# Varying a nanobody against a halobacterial output domain

The target was a halobacterial output domain-containing protein from Rhodobacterales, possibly just one domain of it. Every structure and outcome here was computed, and none comes from a binding experiment.

Target sequence: MRLEPTPEGGFVIDAQDLGPLLGVDAAQVPDLMREGHLTRRFERGEGEDLGRFRLTFRYGTVTVRLVLTADGTVIEQSRILGAVPS

Starting nanobody: QVQLVESGGGMVQPGGSLRLSCAASGFIFSLHTMSWVRRAPGKGPEWVSTIGAFTGTTSYADSVKGRFTISRDNAKNTLYLQMNSLKPEDTALYYCTAERGLIGGRIYVQPPYWGQGTQVTVSS

The two are predicted to dock like this:
């Protein structure tokens, strides 16, 4: 899977791709984000992780993490059920 | 360079009003969802209000509903917060933030932009 990089140094994921990863109807994703029930977080790697990025999406007990290179290539994906420390 | 510069803070008595402004530059303002976040002394950040990039849909924390009004002027690249019926509990440093808006199911994930904040103090 490859996400589109943005000129601002971030990434774009389509709700049609994100919804299934979280077990949520894609049509609900924008409203869930606007209401604060679905959260998104961006982290830039440093040191040994320079040039790598981690996107974290959280809805209820579901956490999805994507690790990407600068061109948006997803090199690691995880889906975790339950509380995630950090 | 991205800049968000808040202004309009100050000291006011309980029941008073203030209007905050946030001047934006260095990014396409009309494409960004804009928010106000406040930080009271000894507390972490608290979301106050958000205005959407495209629909202009507004939302408010329960603690400010009916008293605060968020608005934006895309022609002036400026975000506003009208604060009425101010209470001592509203005392905080108020920050303007920007995140790229959602377009047609496209979810932008990037660090939000933050201003340096403007102080609001409500006391007799």
């Amino acid at each position: 899977m490859r996400l589109e990089p943005t000129p601002e140094g971030g990434f774009v994921i389509d709700a049609q791709d994100l919804g299934p990863l979280l077990g949520v109807d894609a049509a609900q994703v924008p409203d869930l984000m606007r209401e604060g029930h679905l959260t998104r977080r961006f982290e830039r790697g440093e040191g040994e992780d320079l040039g790598r990025f981690r996107l974290t999406f959280r809805y209820g007990t579901v956490t999805v993490r994507l690790v990407l290179t600068a061109d948006g290539t997803v090199i690691e994906q995880s889906r975790i059920l339950g509380a995630v420390p950090s | 360079q991205v800049q968000l510069v808040e202004s309009g803070g100050g000291m006011v008595q309980p029941g008073g009003s203030l209007r905050l402004s946030c001047a934006a530059s260095g990014f396409i303002f009309s494409l960004h969802t804009m928010s106000w976040v406040r930080r009271a002394p000894g507390k972490g950040p608290e979301w106050v209000s958000t205005i959407g990039a495209f629909t202009g849909t507004t939302s408010y924390a329960d603690s400010v509903k009916g008293r605060f009004t968020i608005s934006r002027d895309n022609a002036k690249n400026t975000l506003y917060l009208q604060m009425n019926s101010l209470k001592p509990e509203d005392t905080a440093l108020y920050y303007c933030t920007a995140e790229r808006g959602l377009i047609g199911g496209r979810i932008y994930v990037q660090p939000p932009y933050w201003g340096q904040g403007t102080q609001v103090t409500v006391s007799s």

Residues are numbered sequentially along each chain, without an antibody numbering scheme.

The starting binder sat on the target through its third antigen-binding loop, CDR3. Its Gly105, Ile107 and Val109 formed backbone hydrogen bonds with target Ala15, Ile13 and Phe11, much like a strand joining a sheet. Ile107 also lay against target Ile13, Val29 and Met33, and Val109 against target Arg40, Phe42, Leu55 and Phe57. Salt bridges linked binder Glu99 to target Arg40 and binder Arg106 to target Glu4.

Each variant was made from, and compared with, the best design so far, called the parent. All mutations were in the binder.

## 1. Arginine in place of Gly52

Gly52, in CDR2, had no lasting contact with the target. Arginine there was predicted to be neutral, and the parent stayed. The long side chain only grazed target Arg34 and Gly36, apparently too lightly to matter.

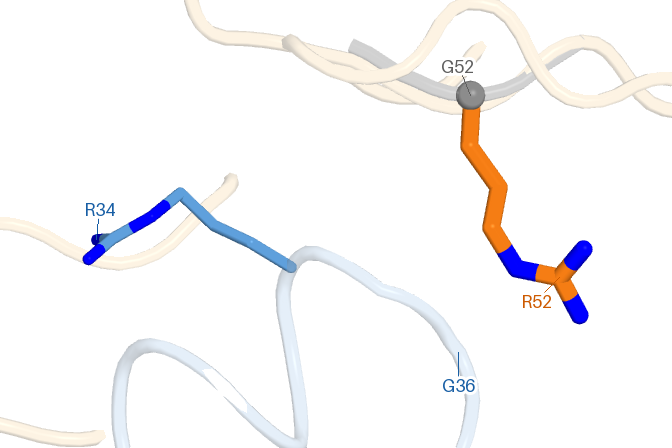
Arginine (orange) in place of Gly52 (gray, overlaid on the new pose), with target Arg34 and Gly36 in blue. Dashes in these pictures mark polar contacts in a single prediction; the text follows the consensus of the predictions, so the two can differ.

## 2. Aspartate in place of Glu99, alanine in place of Leu102

Glu99 paired with target Arg40, and Leu102 rested on target Met33. Shortening both was predicted to leave binding about the same, so neither mutation was kept. Asp99 preserved the salt bridge, Ala102 met target Pro30, and binder Arg100 gained a backbone hydrogen bond to target Arg40. These contacts may have offset the loss of leucine's bulk.

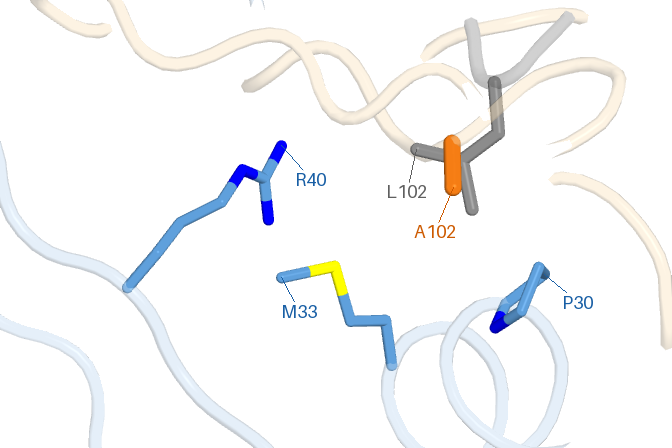
Alanine in place of Leu102, with target Pro30, Met33 and Arg40.

## 3. Asparagine in place of Gly105, glutamate in place of Gln110

Gly105 bonded to the backbone of target Ala15, while Gln110 skimmed target Thr6, Glu8, Gly10 and Phe42. This variant was predicted to bind better and became the parent.

Asn105 kept the backbone bond and, along with binder Ile107, packed against target Ala15. Glu110 hydrogen-bonded to target Thr6 and pressed on Thr6 and Gly10, though close to the like charge of target Glu8. Binder Arg100 gained a salt bridge to that glutamate and a backbone hydrogen bond to target Arg40. The closer fit probably helped, but neither mutation can be credited alone.

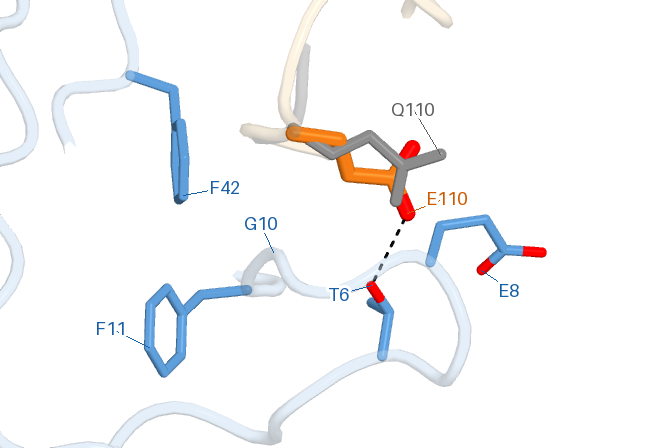
Glutamate in place of Gln110, with target Thr6, Glu8 and Gly10.

## 4. Valine in place of Glu99, isoleucine in place of Pro111

In this parent, Glu99 only brushed target Arg40, and Pro111 lay against target Gly9 and Phe42. The mutations were predicted to be deleterious together and were dropped. Val99 still brushed Arg40, and Ile111 retained only Phe42. Binder Ile107, Val109 and Glu110 lost their packing against target Val29, Arg40 and Thr6 respectively, suggesting a loosened loop.

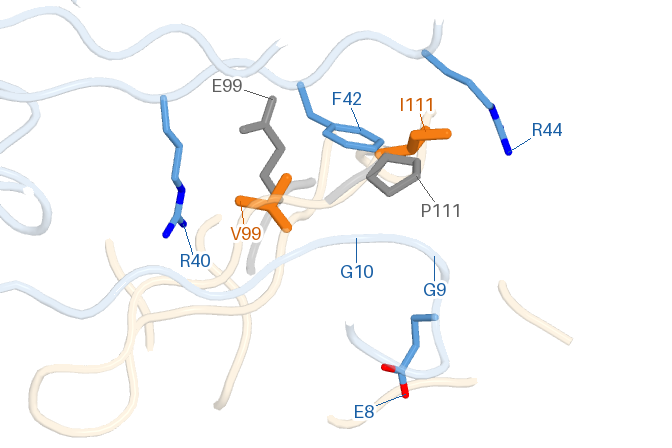
Valine in place of Glu99 and isoleucine in place of Pro111, with target Gly9, Arg40 and Phe42.

## 5. Methionine in place of Tyr108, tryptophan in place of Val109

Tyr108 covered target Thr6 and Val12 and made a backbone hydrogen bond to target Arg40. Val109 nestled among target Arg40, Phe42, Leu55 and Phe57. The variant was predicted to bind far worse and was discarded. It could not be placed reliably on the target, so its contacts offer no explanation, though tryptophan may have been too large for valine's site.

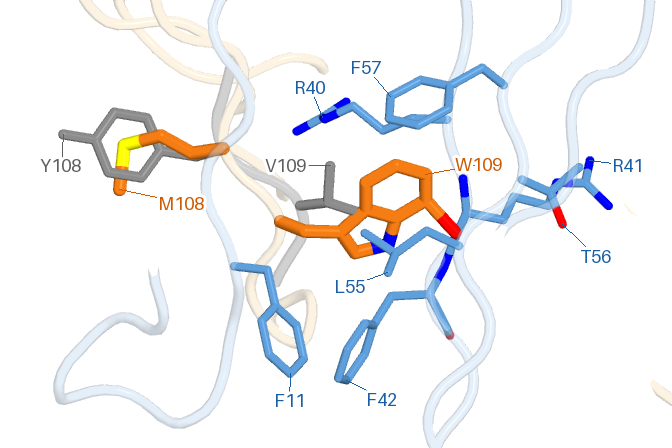
Methionine in place of Tyr108 and tryptophan in place of Val109, with target Phe11, Arg40, Phe42, Leu55 and Phe57.

## 6. Arginine in place of Thr57

Binder Thr57, in CDR2, made faint contact with target Glu35. The prediction for arginine was neutral, leaving the parent unchanged. Arg57 leaned on Glu35 without forming a salt bridge, which may be why the opposite charges brought no gain.

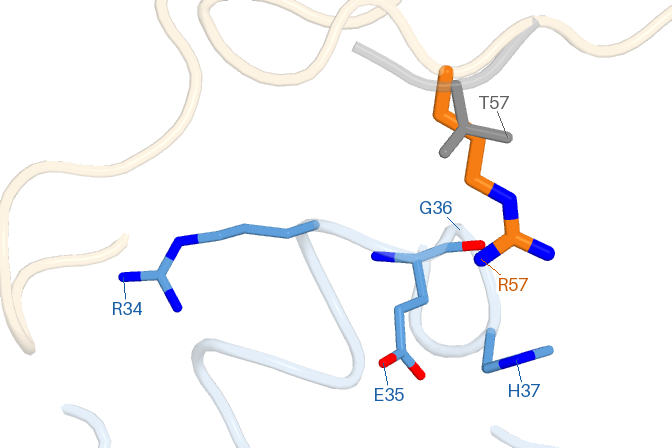
Arginine in place of Thr57, the old binder overlaid on the new pose, with target Arg34, Glu35 and Gly36.

## 7. Tyrosine in place of Val109

Val109 bonded to the backbone of target Phe11 and faced the largely hydrophobic patch around target Phe42, Leu55 and Phe57. Tyrosine was predicted to be strongly deleterious and was rejected.

Tyr109 nevertheless kept all of valine's partners, while binder Thr55 and Glu110 gained contacts with target Arg34 and Glu8. The contacts therefore do not explain the result. One possibility is that a small, beta-branched residue suits this strand-like stretch, whereas a ring fits only with strain.

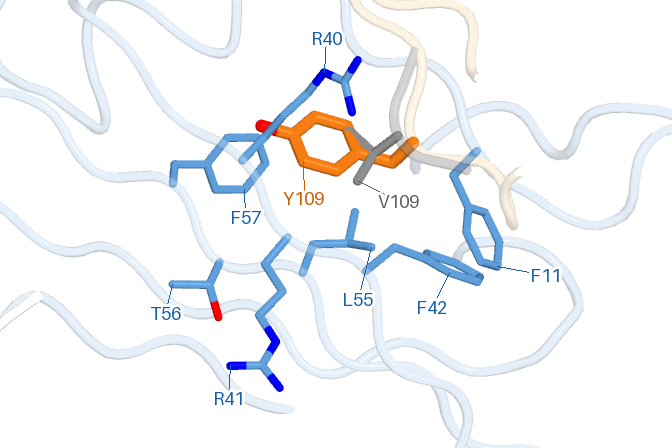
Tyrosine in place of Val109, with target Phe11, Arg40, Phe42, Leu55 and Phe57.

## 8. Isoleucine in place of Pro111

Pro111, which touched target Gly9 and Phe42, was now mutated alone. The variant was predicted to bind worse, so proline stayed. Ile111 held Phe42 but not Gly9, and binder Glu110 came away from target Gly10. Proline's ring restricts the backbone and may have set the loop's course. This mutation could also account for the decline in variant 4.

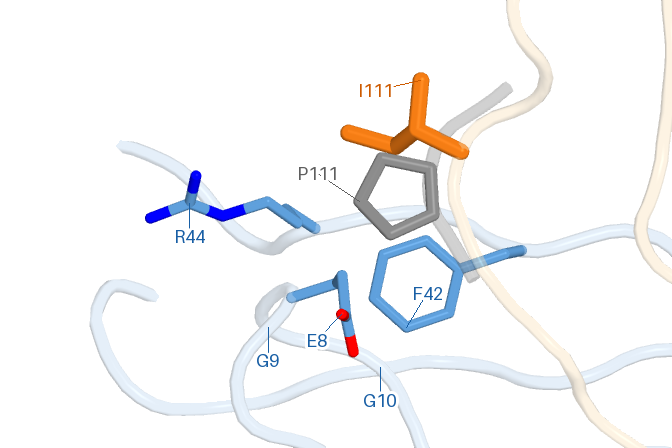
Isoleucine in place of Pro111, with target Gly9, Gly10 and Phe42.

## 9. Serine in place of Glu110

Glu110 hydrogen-bonded to target Thr6 and lay on target Gly10, near the negative charge of Glu8. Serine was predicted to be deleterious and was not kept. It only skirted target Gly10 and Phe42, while binder Ile107 and Pro111 lost contact with target Ala15 and Gly9. Serine removed the like charge but was probably too short to reach Thr6.

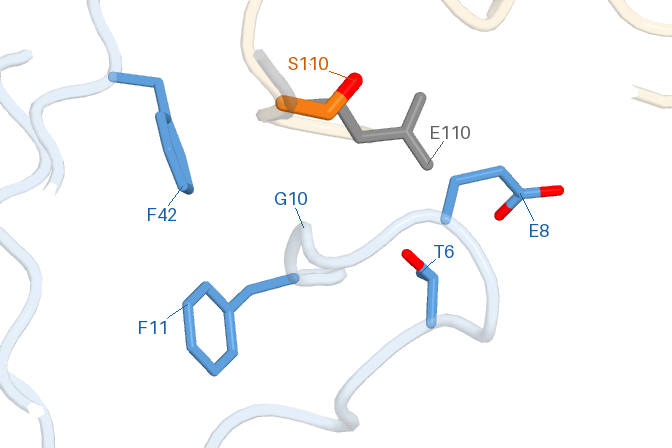
Serine in place of Glu110, with target Thr6, Glu8, Gly10 and Phe42.

## 10. Valine in place of Thr57

Binder Thr57, just within reach of target Glu35, traded its hydroxyl for a methyl group. Predicted binding hardly changed, and the parent stood. Val57 made no persistent contact, which, together with variant 6, suggested a peripheral position.

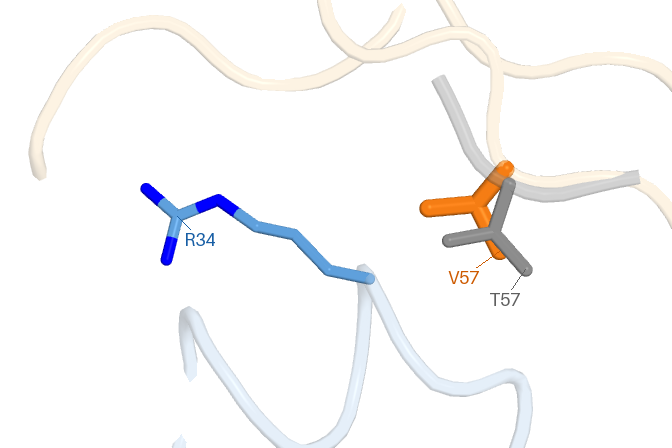
Valine in place of Thr57, the old binder overlaid on the new pose, with target Arg34.

## 11. Isoleucine in place of Leu102, lysine in place of Gly104

Leu102 rested on Pro30 and Met33 in a target helix, and Gly104 grazed target Pro30 and Arg34. The pair was predicted to be neutral and was not carried forward. Ile102 kept leucine's partners and added packing and a backbone hydrogen bond with Arg34. Lys104 stayed at the fringe, and binder Pro111 lost target Gly9. This edge of the interface appeared tolerant, although opposing effects could have cancelled.

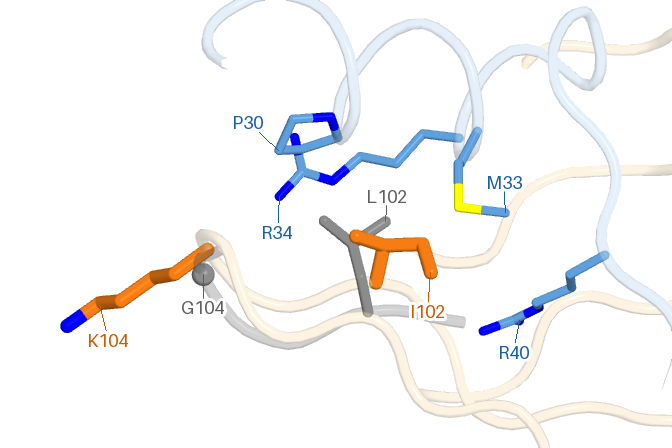
Isoleucine in place of Leu102 and lysine in place of Gly104, with target Pro30, Met33 and Arg34.

## 12. Arginine in place of Tyr108

Tyr108 lay across target Thr6 and Val12. With arginine there, the nanobody was predicted to bind worse, and tyrosine was retained.

Arg108 kept the backbone hydrogen bond to target Arg40 but exchanged tyrosine's packing for a salt bridge to target Glu8. Binder Glu110 also came against Glu8, while binder Arg100 lost its own bridge to it. The variant seemingly gave up an aromatic contact merely to relocate a charge pair.

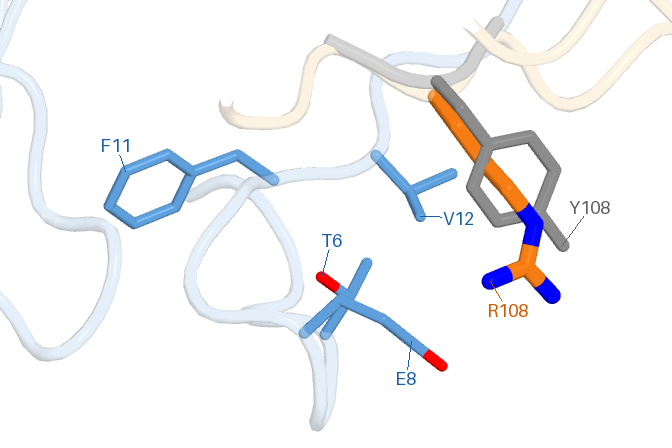
Arginine in place of Tyr108, with target Thr6, Glu8 and Val12.

## 13. Serine in place of Arg100, leucine in place of Pro111

Arg100 bridged to target Glu8 and made a backbone hydrogen bond to target Arg40, while Pro111 touched target Gly9 and Phe42. Predicted to be deleterious, the combination was set aside. Ser100 kept only the backbone bond and Leu111 only Phe42. Packing also vanished between binder Ile107 and target Val29, and between binder Glu110 and target Thr6 and Gly10. This resembled the earlier proline replacements, though serine may have contributed.

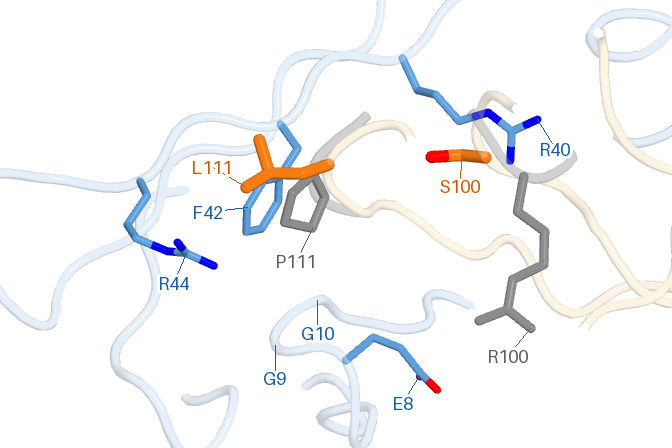
Serine in place of Arg100 and leucine in place of Pro111, with target Glu8, Gly9, Arg40 and Phe42.

## 14. Leucine in place of Arg100, glutamine in place of Glu110

Both old residues sat by target Glu8, Arg100 as a salt-bridge partner and Glu110 as a like charge bonded to target Thr6. The mutations were predicted to be beneficial together, and this variant became the parent.

Leu100 retained the backbone bond to target Arg40. Gln110, the starting residue restored, now held the Thr6 bond and packed against target Glu8 and Gly10. Binder Tyr113 gained packing and a hydrogen bond with Glu8, and binder Phe54 settled on target Arg34. Binder Asn105 and Pro111 lost packing with target Ala15 and Gly9. Uncharged polar partners may have suited Glu8 better than mixed charges, but the two mutations were not separated.

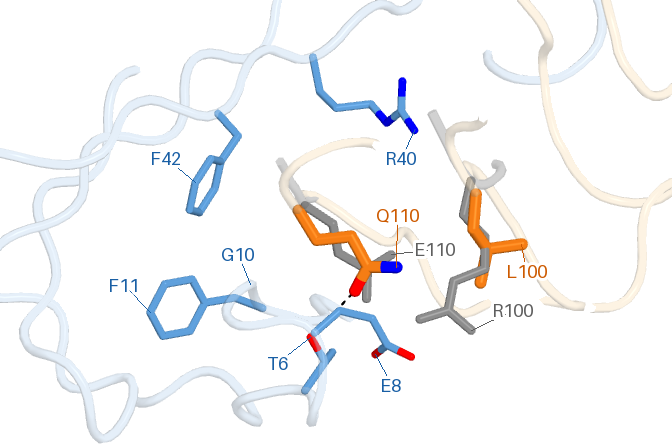
Leucine in place of Arg100 and glutamine in place of Glu110, with target Thr6, Glu8, Gly10 and Arg40.

## 15. Methionine in place of Phe54, alanine in place of Pro111

Binder Phe54 leaned on target Arg34, and Pro111 on target Phe42. This variant was predicted to bind worse and went no further. Met54 found no stable partner, whereas Ala111 still reached Phe42. Binder Gln110 lost its bond to target Thr6 and its packing with target Glu8, and binder Ile107 lost target Leu18. Removing proline may again have unsettled the loop, although the missing phenylalanine could also have mattered.

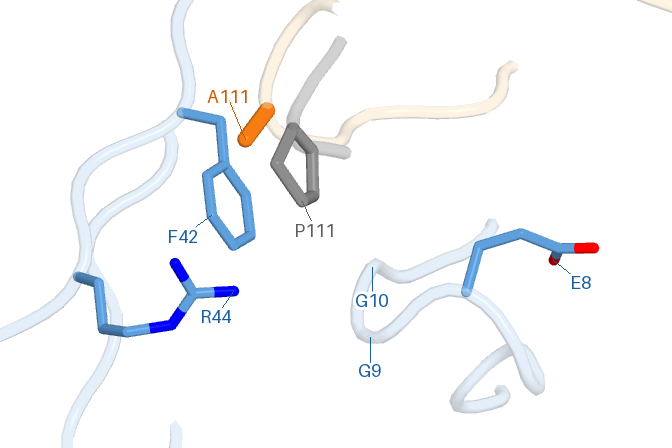
Alanine in place of Pro111, with target Glu8, Gly9 and Phe42.

## 16. Arginine in place of Gly52

Binder Gly52 still lacked a consistent target contact. On this parent, arginine was predicted to be beneficial and was carried forward. Arg52 hydrogen-bonded to the backbone of target Met33, a bond absent from the neutral variant 1. With binder Phe54 now against target Arg34, CDR2 may have been better placed to reach the helix.

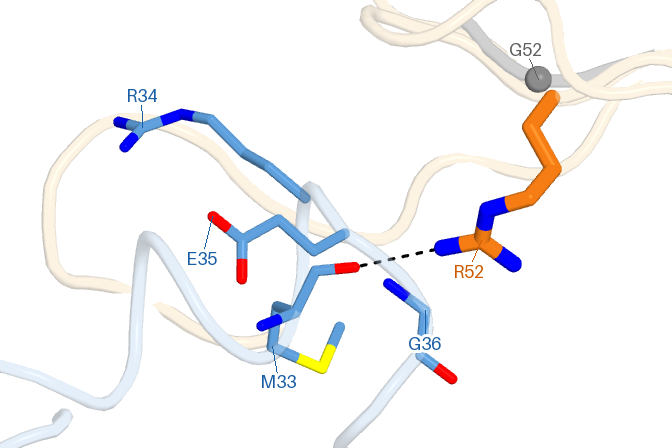
Arginine in place of Gly52, with target Met33, Arg34, Glu35 and Gly36.

## 17. Glutamate in place of Phe54, tryptophan in place of Val109

Binder Phe54 touched target Arg34, and Val109 occupied its site among target Arg40, Phe42, Leu55 and Phe57. The variant was predicted to bind far worse, so the parent remained.

Glu54 added a salt bridge to Arg34, and Trp109 kept valine's partners. However, binder Leu102 left target Met33, and binder Gln110 and Tyr113 lost their hydrogen bonds to target Thr6 and Glu8. Given variant 7, bulk at position 109 was the likelier cause, though tryptophan was never tried alone.

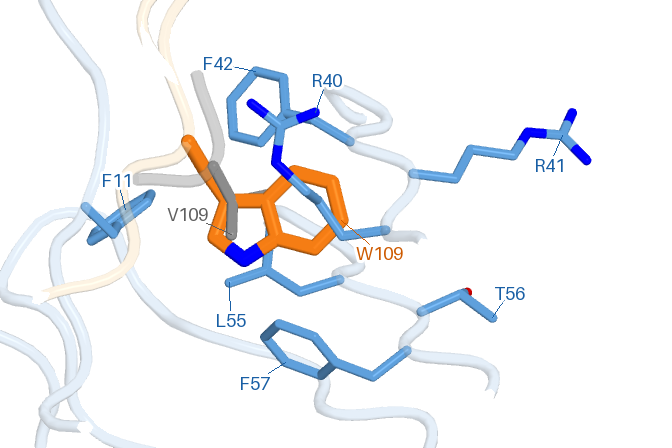
Tryptophan in place of Val109, with target Phe11, Arg40, Phe42, Leu55 and Phe57.

## The final design and what the target favors

Variant 16 was the best overall and was predicted to bind far better than the start, with a confidently modelled interface. It carried arginine in place of Gly52, leucine in place of Arg100 and asparagine in place of Gly105.

Final sequence: QVQLVESGGGMVQPGGSLRLSCAASGFIFSLHTMSWVRRAPGKGPEWVSTIRAFTGTTSYADSVKGRFTISRDNAKNTLYLQMNSLKPEDTALYYCTAELGLIGNRIYVQPPYWGQGTQVTVSS

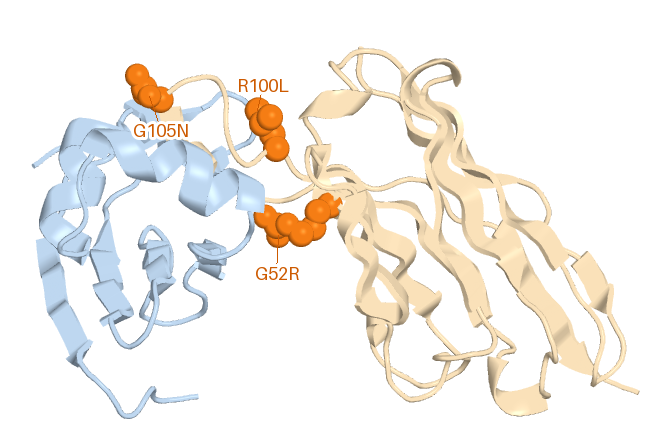
The final complex, with the target pale blue, the binder pale orange and side chains that differ from the start as orange spheres.

The predictions favor a CDR3 that pairs its backbone with the target through binder positions 105, 107 and 109. Along this loop, they prefer tyrosine at 108 over target Thr6 and Val12, compact valine at 109, a polar side chain at 110 long enough to reach Thr6, and proline at 111. Binder Arg106 and Ile107 supplied a salt bridge and hydrophobic packing, but were never varied.

Around that core, the predictions favor binder Leu100 together with Gln110, leaving target Glu8 to Gln110 and Tyr113. They also favor binder Arg52 where it can reach the backbone of target Met33. Binder positions 57, 102 and 104 appeared tolerant. They argue against replacing Pro111, shortening position 110 to serine, putting arginine at 108 and, above all, placing a large aromatic side chain at 109.